# Nanobody design review: a Paenibacillaceae helix-turn-helix transcriptional regulator

Target sequence: MLGHVLIPENIGSTGSPDALTHAEREVLQLLAKEKTNKEIALELAISQRTVEYHLASINQKLGVKTRIGAIVKGFELGLLF

Starting nanobody (VHH): QVQLQESGGGLVQAGGSLRLSCAASGNTSSISIMGWYRQAPGKEREFVAAILRSGITNYADSVKGRFTISRDNAKNTVYLQMNSLKPEDTAVYYCASGARRYWGQGTQVTVSS

This is the structural model for those sequences.
């Protein structure tokens, strides 16, 4: 998704700076499957450093401090699929 | 391709207990997180509790200390033990897997005073 524009892909709010990007949602999905940063990096073909960057952004946007917090908050908010 | 079936709801007096079950079937190998939401009449569906395949749990503040979520990975079944029930717990309880991609049909819990 993202699919552009039709269904606001950044919902949690339309136009909100706190909405997760597509990359962040992909990382969050793999995190919810309890993948390590290394496994996420491998699956998405990105560096482990980039995974860490996305996780920090997810934590900030979701208002959480831990990877478990991010997983549960994502489930609570309906962001996981 | 995942089906969720809730059971265990009913009518109970305040202070009582109920145990809900949610059996997952179909292509369950991809299920990592399962949980419960509830929806009271005229209200939005709200988070109740979640559990990871590893057994890590989280609860909404309103149910902490009263509800316990657990899972049996071999049976692909999640349970919600609800103790010290209050009238405000009255709702349809939905089992969910993933980002609400898979939902059960719901089971009614009614707590009378």
């Amino acid at each position: 998704m993202l699919g552009h524009v039709l269904i606001p892909e950044n919902i949690g709010s339309t136009g909100s700076p706190d909405a997760l990007t597509h990359a962040e949602r992909e990382v969050l999905q793999l995190l919810a499957k309890e993948k390590t940063n290394k496994e996420i990096a491998l699956e998405l073909a990105i560096s482990q450093r980039t995974v860490e960057y996305h996780l920090a952004s997810i934590n900030q946007k979701l208002g959480v401090k831990t990877r478990i917090g991010a997983i549960v908050k994502g489930f609570e908010l309906g962001l996981l699929f | 391709q995942v089906q969720l079936q809730e059971s265990g709801g009913g009518l109970v007096q305040a202070g009582g207990s109920l145990r809900l079950s949610c059996a997952a079937s179909g292509n369950t190998s991809s299920i990592s997180i399962m949980g419960w939401y509830r929806q009271a009449p005229g209200k939005e569906r709200e988070f109740v509790a979640a559990i990871l395949r590893s057994g890590i749990t989280n609860y909404a503040d309103s149910v902490k200390g009263r509800f316990t979520i657990s899972r049996d990975n071999a049976k692909n079944t999640v349970y919600l033990q609800m103790n010290s029930l209050k009238p405000e717990d009255t709702a349809v309880y939905y089992c969910a897997s993933g980002a609400r991609r898979y939902w059960g049909q719901g089971t009614q819990v009614t707590v009378s005073s």

The site centred on a helical stretch of the target bearing Ile68, Ile71, Val72, Phe75 and Glu76. At the start, the binder's Ile33, Tyr37, Phe47, Ala50 and Ala96 surrounded target Phe75, with Tyr37 also hydrogen-bonding to its backbone. Binder Leu52, Ile56 and Asn58 covered the neighbouring aliphatic side chains.

Numbering is sequential along each chain and follows no antibody scheme. All structures and outcomes here were computed by a prediction model, and real binding may differ.

## CDR2 and the hydrophobic helix

The first variant changed binder Asn58 to Leu and Ala96 to Phe, a pair predicted to be helpful. In CDR2, Asn58 had reached only target Val72, whereas leucine lay against Ile68, Ile71, Val72 and Phe75, a nonpolar surface that plausibly suits it better than an amide. Phe96 in CDR3 kept the contact with target Phe75. The binder also shifted: its Ala50 left Phe75, and its Arg53 backbone hydrogen-bonded to target Glu34. Neither edit was tested alone, and both entered the running best.

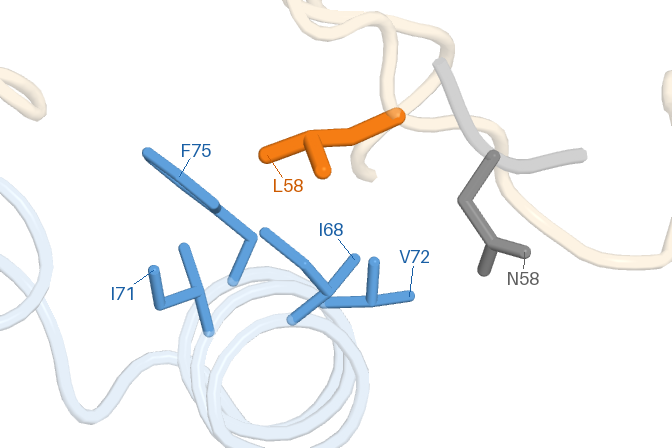
Asn58 to Leu, with the old side chain in gray, the new one in orange, and target Ile68, Ile71, Val72 and Phe75 in blue. Throughout, dashed lines are the polar contacts of just the one model drawn; the discussion ignores those that don't recur across predictions.

Ser29 to Arg with Leu58 to Ala was predicted to be harmful. Position 29 in CDR1 made no lasting contact in either form, while Ala58 retained only target Ile68. As the binder moved, its Phe47 left target Phe75 and its Tyr37 lost the hydrogen bond there. Alanine was probably too short to cover the patch.

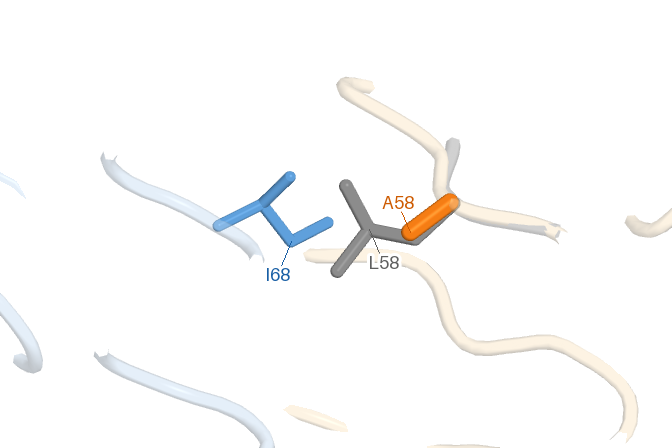
Leu58 to Ala beside target Ile68, with the old binder overlaid on the new pose.

## The CDR loops around target Glu34 and Phe81

Combining Ser32 to Gln, Ser54 to His and Ala99 to Thr was predicted to be very harmful. The model could not place this variant reliably. In the running best, Ser32 had no steady partner, Ala99 touched target Phe81, and Ser54 hydrogen-bonded to target Glu34 through both backbone and side chain. A small hydroxyl suits a carboxylate, so replacing Ser54 may have mattered.

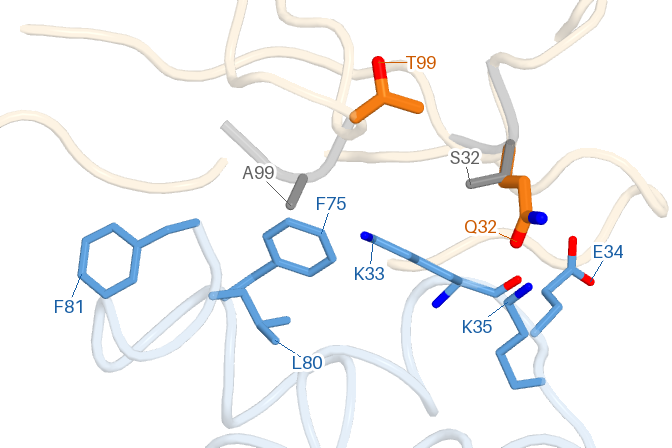
Ala99 to Thr and Ser32 to Gln, overlaid on the earlier pose near target Lys33, Glu34 and Phe81.

Ser32 to Gln was next paired with Phe96 to Leu, and the prediction was strongly harmful. No dependable arrangement emerged. Removing the ring that met target Phe75 could explain this, but so could the glutamine shared with the preceding variant.

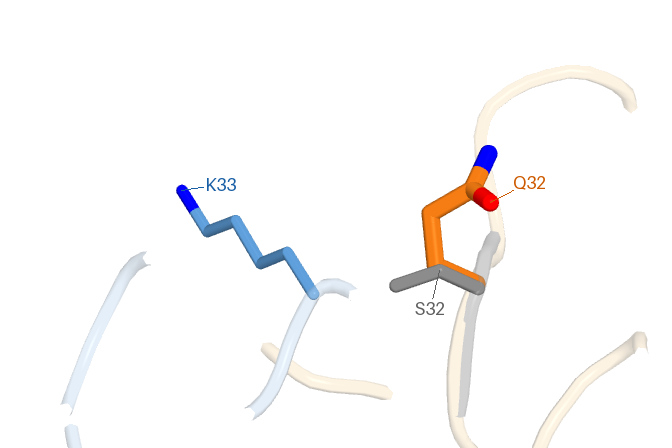
Ser32 to Gln near target Lys33, shown in the earlier pose.

Together, Ser32 to Gly, Leu52 to Phe and Ser54 to Ala were predicted to do great harm, and the binder's position became uncertain. Alanine lacked the hydroxyl that had bonded to target Glu34, and phenylalanine may have crowded the spot where Leu52 met that same residue.

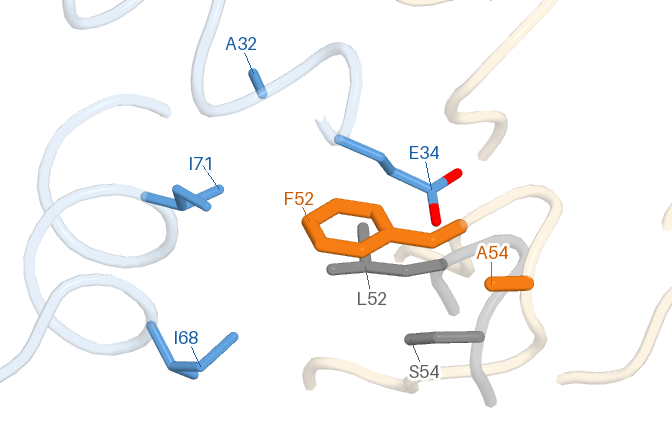
Leu52 to Phe and Ser54 to Ala, with target Ala32, Glu34, Ile68 and Ile71.

On its own, Ile33 to Arg in CDR1 was predicted to be very helpful. Isoleucine had touched only target Phe75. Arginine kept that contact, reached target Ala32 and hydrogen-bonded to the backbone of Phe81, the target's last residue. Its long stem and polar tip seem suited to a place where nonpolar surface meets exposed backbone.

The pose shifted too. Binder Tyr37 bonded to the backbone of target Leu80, Ala50 returned to Phe75, and Phe96 met Phe81 as Ala99 left it. Arg33 was carried forward.

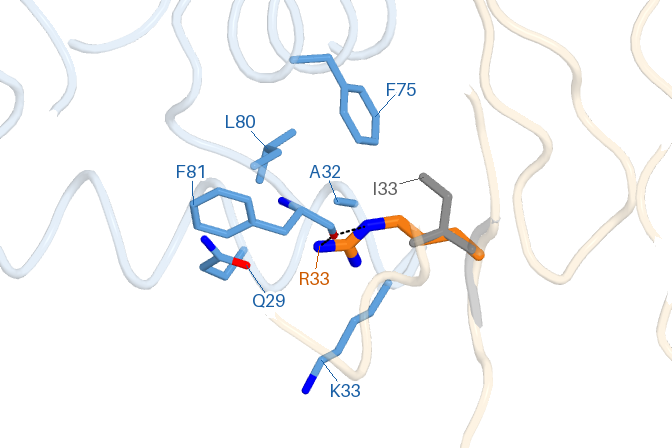
Ile33 to Arg among target Ala32, Phe75 and Phe81, with the old binder overlaid on the new pose.

Changing Leu52 to Ser was predicted to be severely harmful. Leucine had rested against target Glu34, and without it the model found no convincing fit. Although that neighbour is charged, nonpolar bulk apparently served better here than a small hydroxyl.

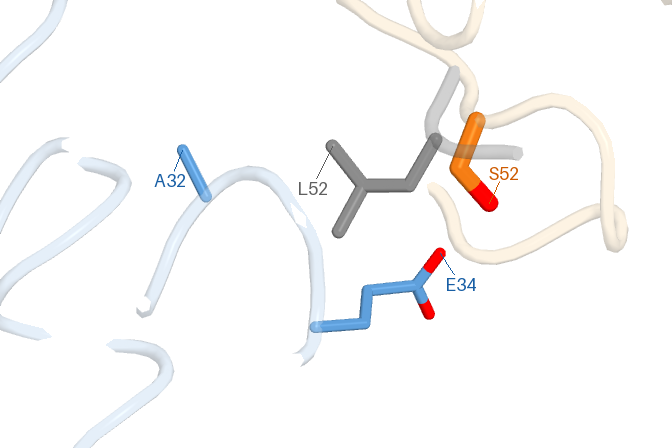
Leu52 to Ser in the earlier pose, beside target Ala32 and Glu34.

In CDR3, Gly98 to Ile was predicted to be very harmful. Both residues merely grazed target Phe81, and the only loss was the contact between binder Arg33 and target Phe75. The contacts do not explain so large an effect.

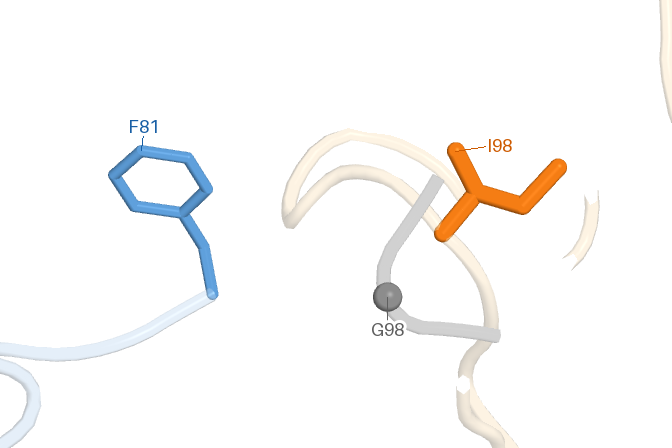
Gly98 to Ile near target Phe81.

A variant carrying Arg33 to Trp and Leu52 to Gly was predicted to be highly harmful and could not be placed with confidence. Rigid tryptophan may have been unable to mimic arginine's reach to the target's Phe81 backbone, while glycine removed the side chain that lay against target Glu34.

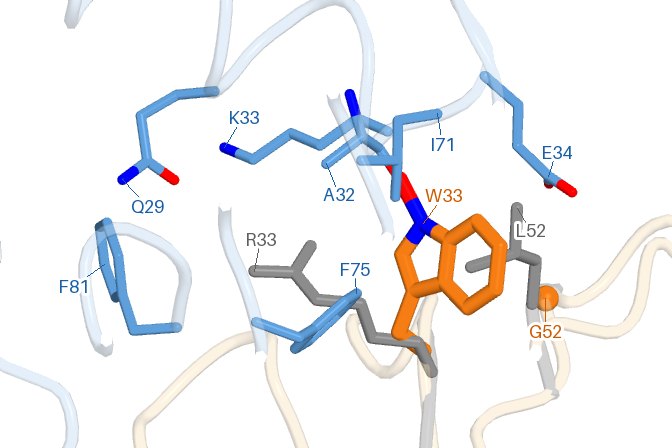
Arg33 to Trp and Leu52 to Gly, with target Ala32, Glu34, Phe75 and Phe81.

## CDR1, CDR3 and the rim of the site

The combination of Ser32 to Asn, Ala99 to Pro and Arg101 to Gln was predicted to be highly helpful. None of the old residues had a steady contact in the running best. Now Asn32 and Pro99 both lay against target Lys33, and Gln101 against Phe81. Proline may have stiffened CDR3, and removing arginine may have eased repulsion from the target's lysine, but no edit can be credited alone.

Elsewhere, binder Tyr37 traded its bond to target Leu80 for contact with Phe81, and Leu52 reached Phe75 as Arg33 left it. This variant became the running best.

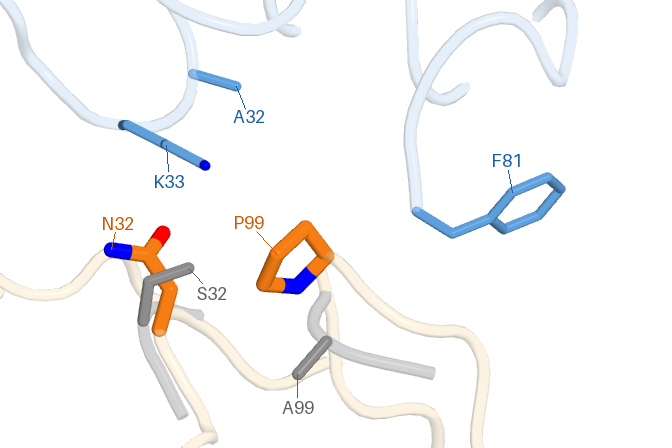
Ser32 to Asn and Ala99 to Pro, with target Ala32, Lys33 and Phe81.

For Ser54 to Pro with Phe96 to Met, the prediction was very harmful. Proline, which has neither a backbone NH nor a hydroxyl, touched target Glu34 without hydrogen-bonding to it. Methionine kept target Phe81 but lost Phe75. The hydrogen bonds from binder Tyr37 and Arg53 also disappeared, suggesting a disturbance beyond the edited positions.

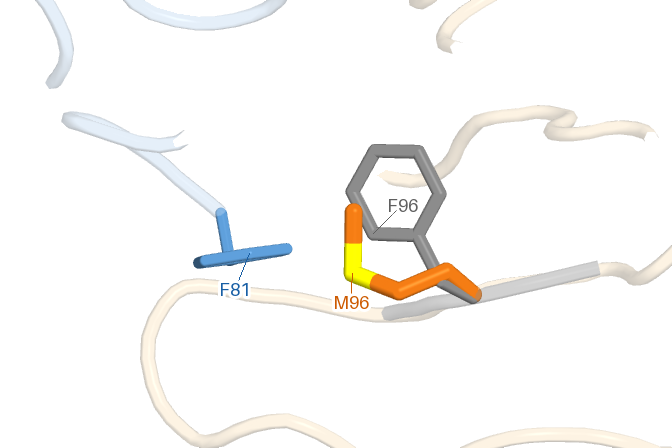
Phe96 to Met beside target Phe81, with the old binder overlaid on the new pose.

Arg33 to Ser was predicted to be harmful. Serine still bonded to the target's Phe81 backbone and even touched Phe75. The cost may have arisen elsewhere: binder Arg53 lost its bond to target Glu34, Leu58 lost Ile71, and Asn32 exchanged contact with Lys33 for a bond to the target's Ala32 backbone.

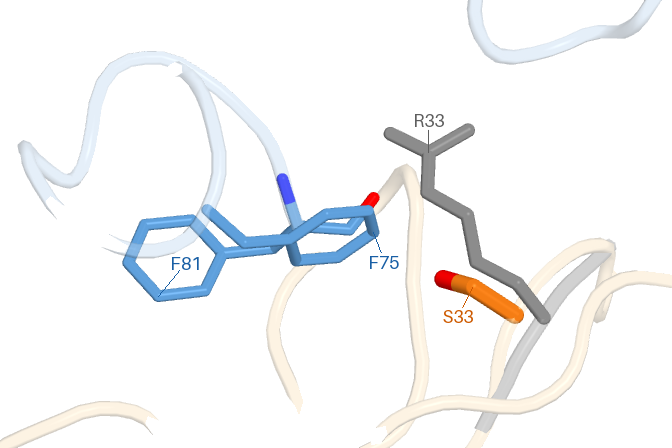
Arg33 to Ser with target Phe75 and Phe81, the old binder superimposed on the new pose.

## CDR2 and its neighbouring loops

Pairing Ser54 to Gly with Leu58 to Glu was predicted to be strongly harmful, leaving no trustworthy pose. Glycine gave up the hydroxyl bond to target Glu34. Glutamate put a charge where leucine had covered the hydrophobic helix, and burying it would probably be costly.

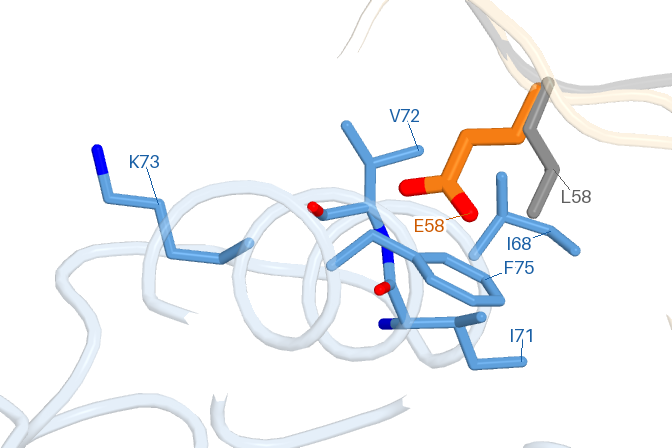
Leu58 to Glu in the earlier pose, facing target Ile68, Ile71, Val72 and Phe75.

Arg33 to Asn, Leu52 to Val and Ile56 to Val were jointly predicted to be very harmful, and the placement became unreliable. Each edit shortened a side chain. Ile56 had only brushed target Glu34 and Ile68, so lost reach at positions 33 and 52 seems the likelier cause.

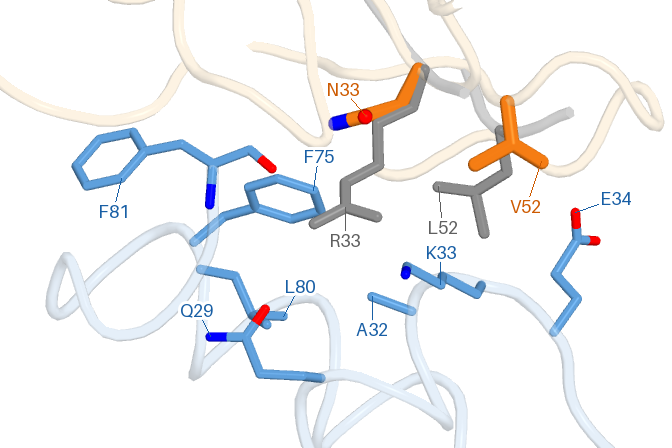
Arg33 to Asn and Leu52 to Val in the earlier pose, near target Glu34, Phe75 and Phe81.

The single edit Pro99 to Leu was predicted to be harmful. Leucine gave up proline's contact with target Lys33 and only skimmed Phe81. Despite some gains elsewhere, binder Tyr37 lost target Phe81, Leu52 lost Phe75 and Leu58 lost Ile68. Proline's ring may have held CDR3 in a more suitable shape.

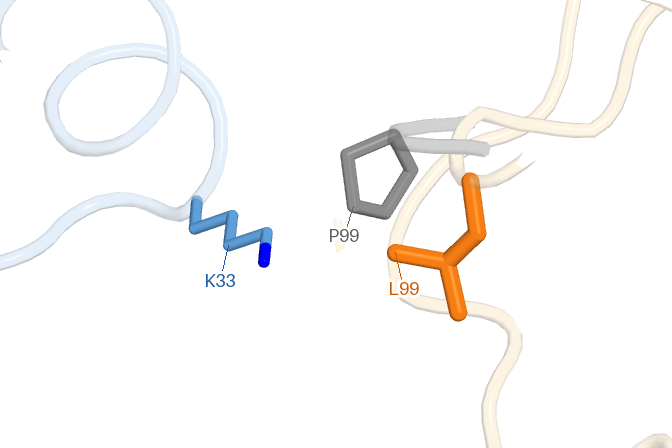
Pro99 to Leu near target Lys33, with the old binder overlaid on the new pose.

With Ala50 to Ser and Leu58 to Phe, the predicted harm was large, and the model settled on no clear arrangement. Both original residues had touched target Phe75. Serine added polarity beside that ring, and phenylalanine may have been too bulky for leucine's place on the helix.

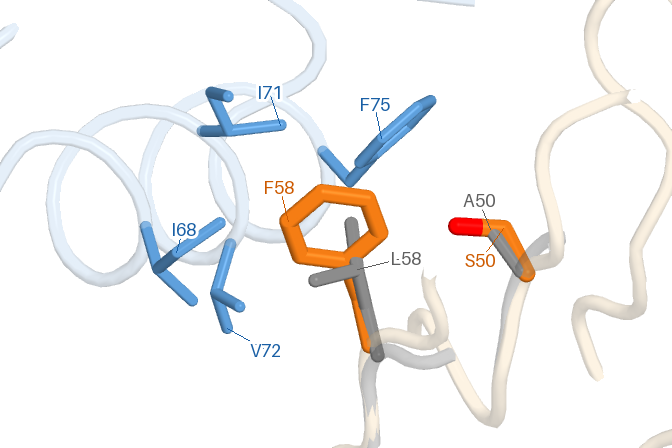
Leu58 to Phe and Ala50 to Ser in the earlier pose, with target Ile68, Ile71, Val72 and Phe75.

Ala50 to Leu alongside Leu52 to Asn was predicted to be severely harmful, with no credible fit. Leucine may have overfilled alanine's space beside target Phe75, while asparagine made a packing position polar.

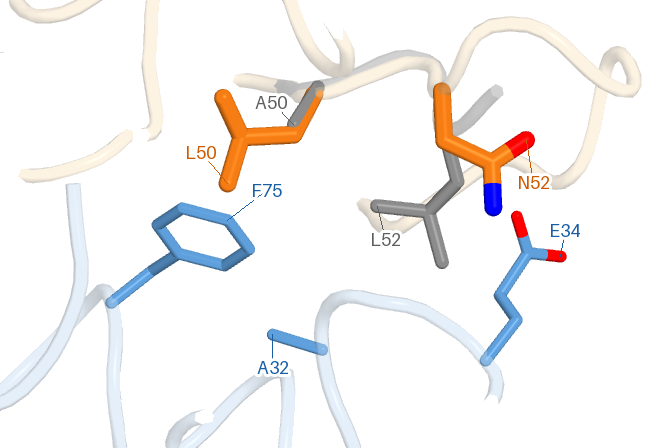
Leu52 to Asn and Ala50 to Leu in the earlier pose, near target Ala32, Glu34 and Phe75.

Tested alone, Leu52 to Gly was predicted to be very harmful. Without the side chain that spanned target Glu34 and Phe75, the binder had no well-defined position. This suggests that the same edit could have sufficed to spoil the earlier Trp33 variant.

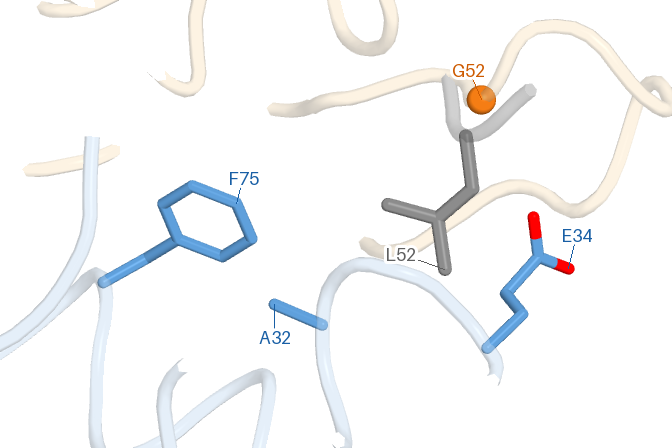
Leu52 to Gly in the earlier pose, near target Ala32, Glu34 and Phe75.

## The whole interface

The best design carried Asn32, Arg33, Leu58, Phe96, Pro99 and Gln101. It was predicted to be far better than the start, and its interface was modelled with confidence.

Final sequence: QVQLQESGGGLVQAGGSLRLSCAASGNTSSINRMGWYRQAPGKEREFVAAILRSGITLYADSVKGRFTISRDNAKNTVYLQMNSLKPEDTAVYYCFSGPRQYWGQGTQVTVSS

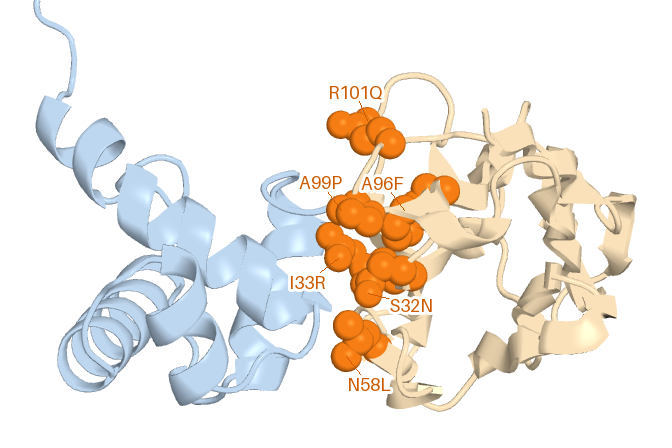
The final complex, with the target in pale blue, the binder in pale orange and the side chains that differ from the start as orange spheres.

The predictions favor a close-fitting nonpolar cover over target Phe75 and its helix, built from binder Leu58, Leu52, a small Ala50 and the aromatic Tyr37, Phe47 and Phe96. Around it they favor hydrogen-bond donors: Ser54 and the Arg53 backbone for target Glu34, Tyr37 for the Phe75 backbone, and Arg33 for the Phe81 backbone. At the rim, they favor binder Asn32 and Pro99 against target Lys33, with Gln101 and framework Trp103 against Phe81.

Single edits argue most directly for keeping Arg33, Leu52, Gly98 and Pro99. Combined edits, which are harder to interpret, argue against removing the donors at position 54, replacing Ala50 or Phe96, and putting a tiny, charged or aromatic side chain at position 58.